The target is a DUF2750 domain-containing protein from Gimesia; the sequence here may be one domain of it. Its binding site is a stretch of beta sheet bordered by loops and helices rich in acidic residues.

Target sequence: MTGFHNTFMTFANGSCEPDQWKKYFQDYKPEIWDAEGDGVLTYRSEADKDYSLVIIHWSDFGFLLQLTCDNLKTNCPEYCCFSLRDKNRLAEFTELDDLTYPVGCFLSADDAWLAVEDFLNHPEEPSPRIQWIEDEQIEWPESIL

The starting design, a 69-residue minibinder with two helices: NIKEIKKEIRKTYIRIRKYRALVKHHRRVNGYDENSPELIELIEMVIILYIILSELEKELKEELEKAKQ

Co-folded model of the target and the binder:
Amino acid sequence: MTGFHNTFMTFANGSCEPDQWKKYFQDYKPEIWDAEGDGVLTYRSEADKDYSLVIIHWSDFGFLLQLTCDNLKTNCPEYCCFSLRDKNRLAEFTELDDLTYPVGCFLSADDAWLAVEDFLNHPEEPSPRIQWIEDEQIEWPESIL
Amino acid sequence: NIKEIKKEIRKTYIRIRKYRALVKHHRRVNGYDENSPELIELIEMVIILYIILSELEKELKEELEKAKQ
């Protein structure tokens, strides 16, 4: 089925609709994101590809975005990239919930919204309003290789 | 070969991040009702992905030992 599936914004009473997401980025309160945030928004294209935007929020760092494109005909990922804020901190890593993340890939709330807004409008292309880095270009620490 | 195994490990972590985020989301929506069929399916996927990861890490260790010889 073509179109958007899943969501990354929830509250105690269920999912928050996309037209209401903007305020949670613009009136950013990390405690709300710690409690209600994180998730995945997926767009299925007519060409049988899944474009998934994973949003990871950590109060000390902001928002890390993982964008993947999966070809459903081959069951193969076509690419994976991460939001990029600071190339000079790509070799600095933090661990949350036993997963490792490059500190240089966390965005501000405002920049994260730009990427989410662009994904909602043009999901098949990475947002041109932020920088991205491919998974293979990150020098991941030995512990996850 | 070692390069291909490392690539598969990276792909597996990509999927783990996705499905763990989905599990976290569905727990919030379901009020932490662990009997939800959708939640159970997502948790099972996470478990499967960690099993695959463990097998790949074992395979990598074996290939690295062969490369020493």

Every structure and outcome below is a model's prediction, untested by experiment. Mutations are always in the binder, and target residues are labelled as such.

## Mutant 1

Q: What does A21->V do on the first helix?

A: Predicted binding is essentially unchanged, so the starting design stays. Alanine touches target G39, and valine also reaches target V40, but R20 and R28 lose some packing.

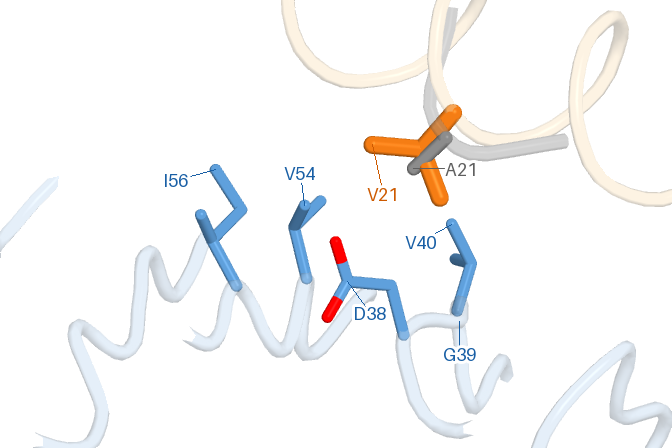
A21->V near target G39 and V40, with the old side chain gray, the new one orange and target residues blue. Only one of the repeated predictions is pictured each time, with dashes for its possible hydrogen bonds; the text follows the consensus of the predictions, so the two can differ.

## Mutant 2

Q: And next door, L22->K?

A: It is predicted to boost binding and becomes the running best. Lysine's long stem rests on target V40, as leucine did. The benefit may be indirect: R17 gains packing against target I56 and F82, and H25 hydrogen-bonds to the backbone of target F8.

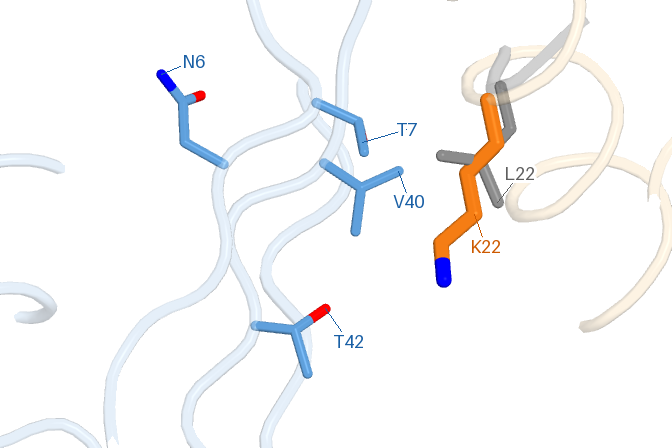
L22->K near target T7, V40 and T42.

## Mutant 3

Q: How does I14->T/R15->N/H25->Y/L60->V fare?

A: This is expected to be a far weaker binder. Previously, I14 lay against target Q66, C80 and D135, H25 against target T7 and F8, and L60 against target L145. The mutant cannot be placed reliably, leaving the cause unresolved.

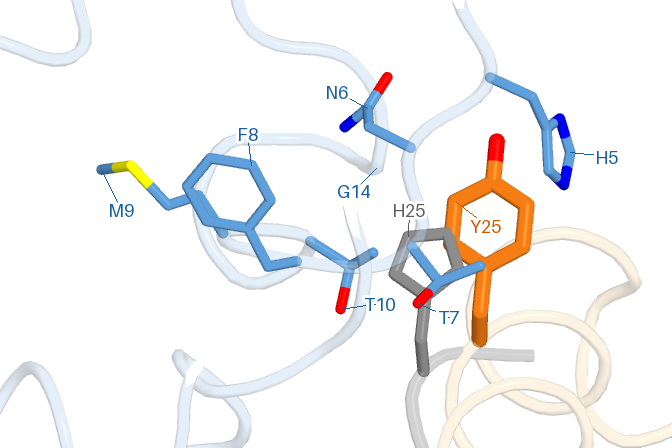
H25->Y near target T7, F8 and T10.

## Mutant 4

Q: What follows from I14->E/I16->Y/R17->I/R28->Q?

A: It is expected to reduce affinity sharply, and no dependable complex emerges. R17 had hydrogen-bonded to target Q66, and R28 to the target backbone at E36 and D38. Removing two positive charges and adding a negative one plausibly suits this acidic site poorly.

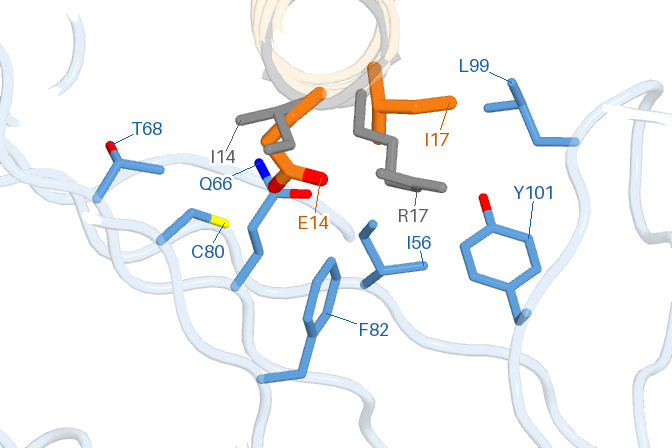
R17->I/I14->E laid onto the earlier design's pose, near target I56, Q66 and C80.

## Mutant 5

Q: What about Y13->D alone?

A: It is predicted to diminish binding greatly, with no trustworthy bound structure. Tyrosine leaned on target L99 and I144; a short, charged aspartate is probably a poor partner for these hydrophobic side chains.

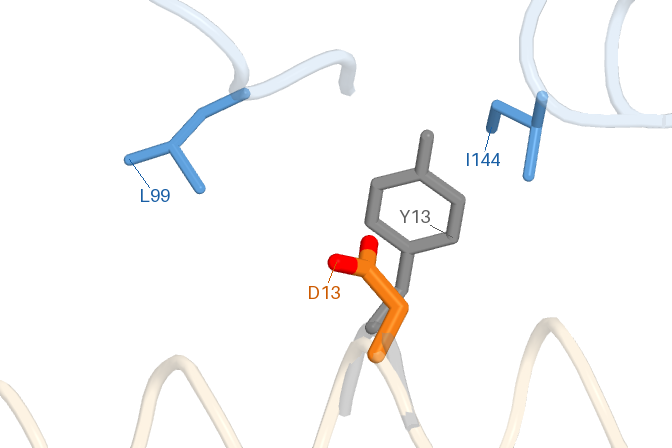
Y13->D near target L99 and I144.

## Mutant 6

Q: What happens with A21->V/E57->R/L64->K/K68->A, spanning both helices?

A: The set is expected to enhance affinity and is carried forward. V21 extends from target G39 to D38, V40, V54 and I56. Two previously unengaged positions on the second helix join in: R57 bonds to the backbone of target I144 and touches target L145, while K64 forms a salt bridge with target E142. Position 68 still has no steady contact. Valine alone was neutral earlier, which suggests, without proving, that the new positive residues contribute.

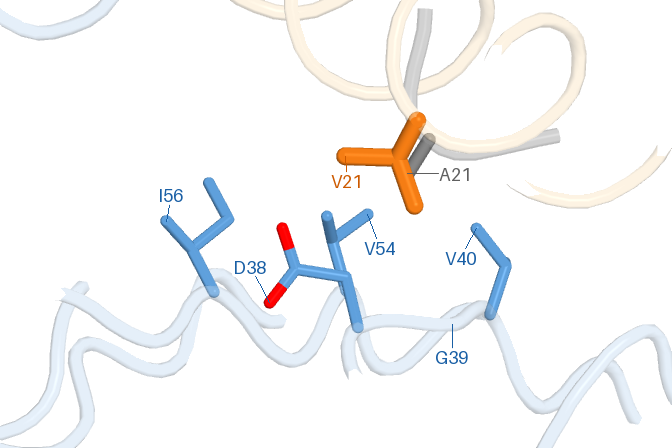
A21->V near target D38, G39, V40, V54 and I56.

## Mutant 7

Q: How does K11->T compare?

A: Expected affinity holds level, and the mutation is not kept. The shorter threonine only grazes target P77, where lysine packed, so that contact appears dispensable.

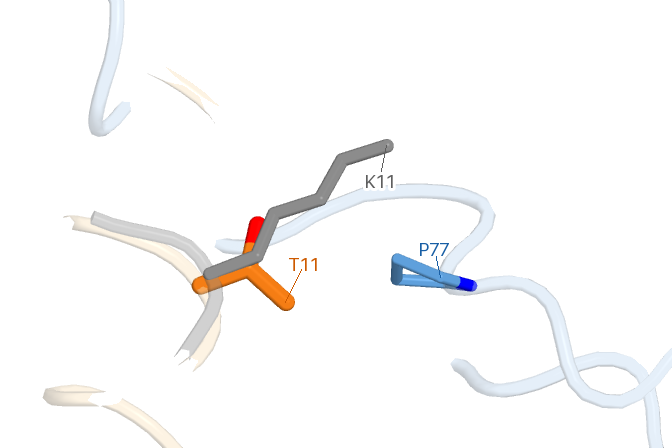
K11->T near target P77.

## Mutant 8

Q: Where does K11->I/R17->H/K22->R/R57->E lead?

A: It is expected to hurt severely, and its placement is uncertain. It replaces the arginines that bonded to target Q66 and the backbone of target I144. Either loss could matter, but this mutant cannot separate them.

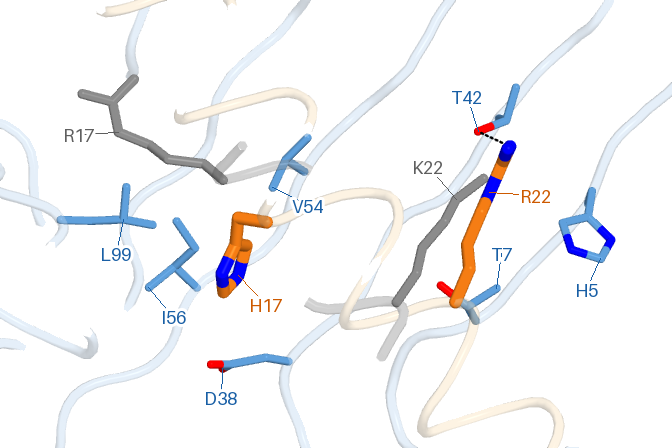
R17->H/K22->R near target T7, V54, I56 and L99.

## Mutant 9

Q: What is the effect of Y13->F/I14->H/R15->Y/V29->S?

A: It is predicted to diminish binding. Phenylalanine still packs against target L99 and I144 but lacks the hydroxyl that bonded to the latter's backbone. Position 15 loses its bond to target N75, and S29 scarcely reaches target T10. New hydrogen bonds from H14 to target D135 and Y15 to target D70 apparently do not compensate.

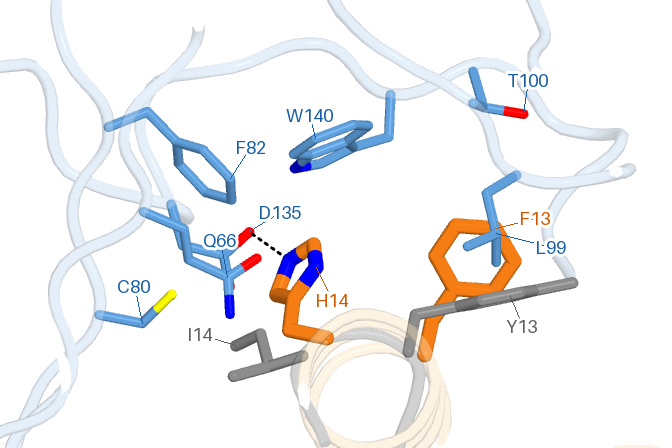
I14->H/Y13->F near target Q66, C80, L99 and D135.

## Mutant 10

Q: What does R17->H do by itself?

A: It is expected to reduce affinity greatly. Histidine keeps a hydrogen bond to target Q66 and adds one to target Y101, so local contacts do not explain the drop. R10 loses its salt bridge with target D135, hinting that the shorter side chain changes how the helix sits.

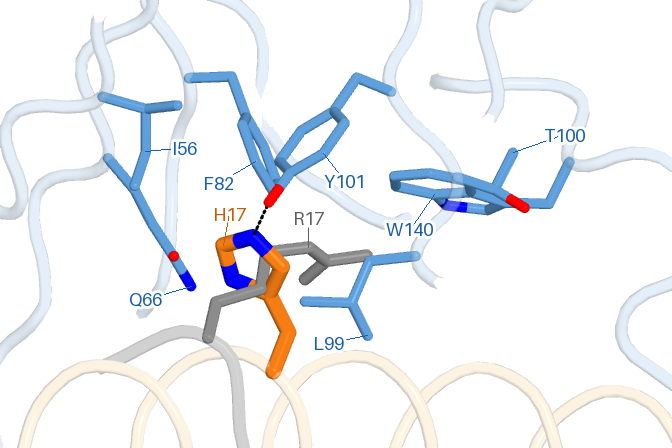
R17->H near target I56, Q66, L99 and Y101.

## Mutant 11

Q: How about Y13->L/I14->A/R20->K/V29->L?

A: Predicted binding barely moves, and the running best stands. L13 only brushes target L99 and I144, while A14 sheds isoleucine's packing but retains the backbone hydrogen bond to target Q66. K20 and L29 preserve contacts with target D97 and T10, respectively. Large side chains at 13 and 14 seem optional.

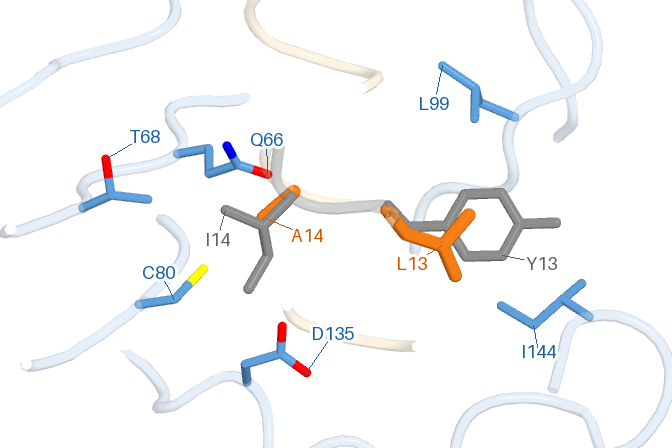
I14->A/Y13->L near target Q66, C80, L99 and I144.

## Mutant 12

Q: What comes of T12->V?

A: It is expected neither to help nor to hurt, and is left behind. Although on the first helix, neither side chain steadily contacts the target.

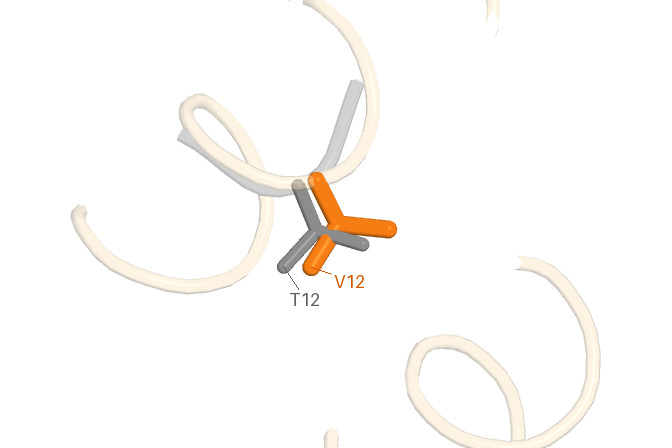
T12->V, with no target residue close enough to draw.

## Mutant 13

Q: What does K11->T/Y13->L/I14->A/Y32->P produce?

A: This is expected to be a stronger binder and becomes the running best. T11 touches target P77, L13 and A14 again give up packing, and K18 gains a salt bridge with target D50. Position 32, in the connecting loop, has no steady contact before or after. The other mutations appeared in neutral mutants, so proline may help by stiffening the loop, though it is not tested alone.

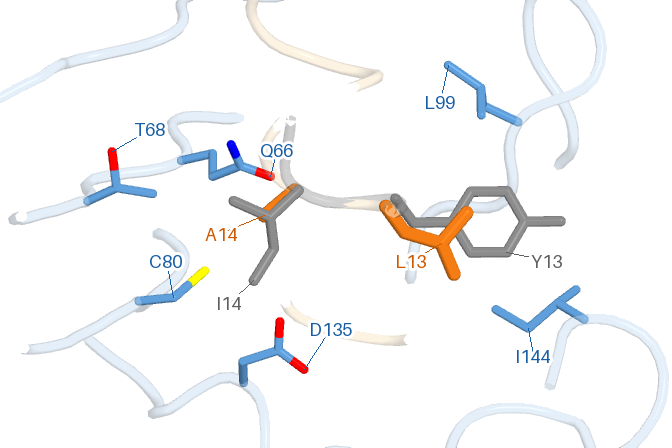
I14->A/Y13->L near target Q66, D135 and I144.

## Mutant 14

Q: How does K6->Q/K18->G/R28->K/Y50->W turn out?

A: It is expected to hurt. Q6 loses the salt bridge with target E142. G18 forfeits lysine's bonds to target D50 and S52, and glycine may also loosen the helix. K28 bonds to the target backbone at A35 instead of E36 and D38. Added packing of W50 against target L99 seems insufficient to offset these changes.

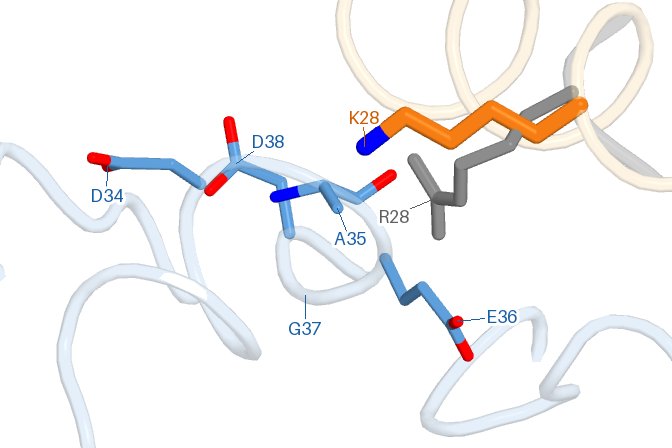
R28->K near target A35, E36 and D38.

## Mutant 15

Q: What should we expect from R10->K/L13->Y/R15->Q/K64->S?

A: It is predicted to diminish binding steeply. Tyrosine regains its contacts with target L99 and I144, but Q15 reduces the salt bridge with target D70 to a hydrogen bond, and S64 releases target E142. K10 pairs with target E136 instead of D135. The altered charge pairing is a likely cause.

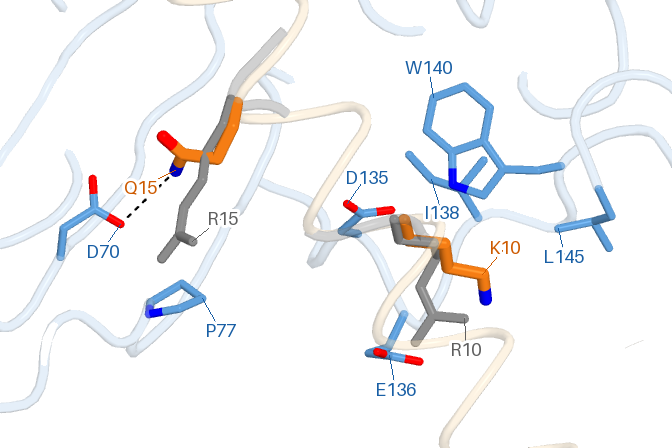
R10->K/R15->Q near target D70, D135, E136 and W140.

## Mutant 16

Q: And V21->T/N30->Y/R57->Q/K58->E?

A: Affinity is expected to stay similar, so nothing is adopted. Threonine, shaped much like valine, keeps its neighbours except target I56. Q57 maintains the bond to the backbone of target I144, suggesting that charge is unnecessary there. Positions 30 and 58 remain unengaged.

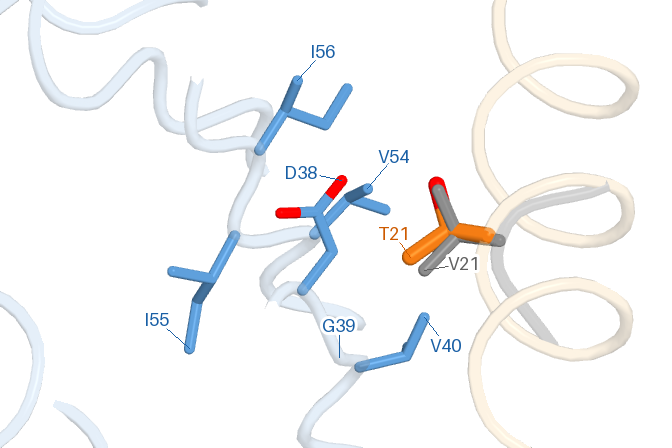
V21->T near target G39, V40, V54 and I56.

## Mutant 17

Q: What results from T11->K/K18->F/H25->N/K64->E?

A: It is expected to be a weaker binder. F18 preserves packing on the sheet but cannot make lysine's bonds to target D50 and S52. N25 merely skims the surface that histidine covered, and E64 puts a negative charge beside target E142, probably turning attraction into repulsion.

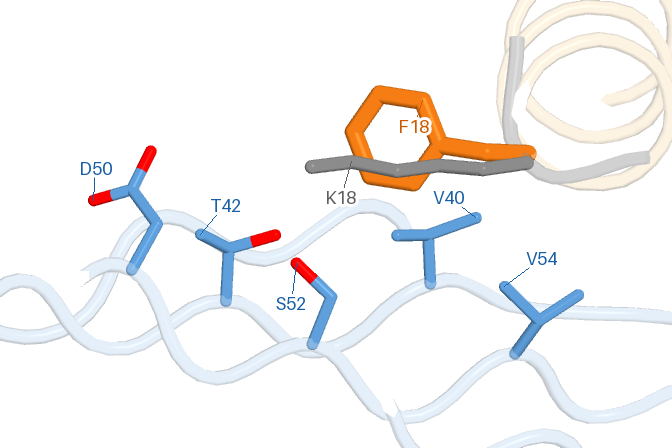
K18->F near target V40, D50, S52 and V54.

## Mutant 18

Q: How does R10->H/T11->V/K18->P/R20->P perform?

A: It is expected to reduce affinity drastically. H10 and P18 lose salt bridges with target D135 and D50, and P20 loses the bond to the backbone of target D97. Prolines probably distort the helix, consistent with V21 losing contact with target V40 and V54.

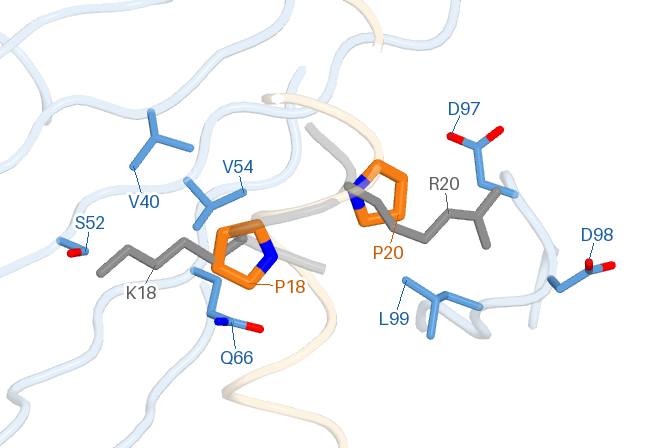
K18->P/R20->P near target S52, V54, D97 and L99.

## What this target wants

The overall best is mutant 13, which carries K11->T/Y13->L/I14->A/A21->V/L22->K/Y32->P/E57->R/L64->K/K68->A and is expected to be a far stronger binder than the start.

Its sequence: NIKEIKKEIRTTLARIRKYRVKVKHHRRVNGPDENSPELIELIEMVIILYIILSELRKELKEEKEKAAQ

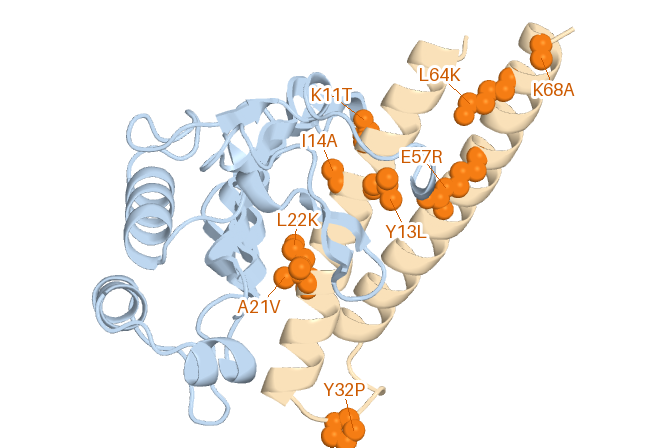
The final complex, with the target pale blue, the binder pale orange and side chains differing from the start as orange spheres.

The predictions favor a positively charged first helix lying across the target's sheet. The clearest single-mutation evidence supports arginine at 17, facing target Q66, and lysine at 22, against target V40. Combined mutants suggest keeping the salt bridges from K6 and K64 to target E142, R10 to target D135, R15 to target D70 and K18 to target D50.

The favored design also has a compact, branched residue at 21, histidine at 25 against target T7, F8 and T10, and hydrogen-bond donors at 20, 28 and 57 for the target backbone. It accommodates leucine at 13, alanine at 14 and proline in the loop. The predictions disfavor aspartate at 13 and histidine at 17 and, less directly, an acid at 64 or glycine and proline in the middle of the binding helix.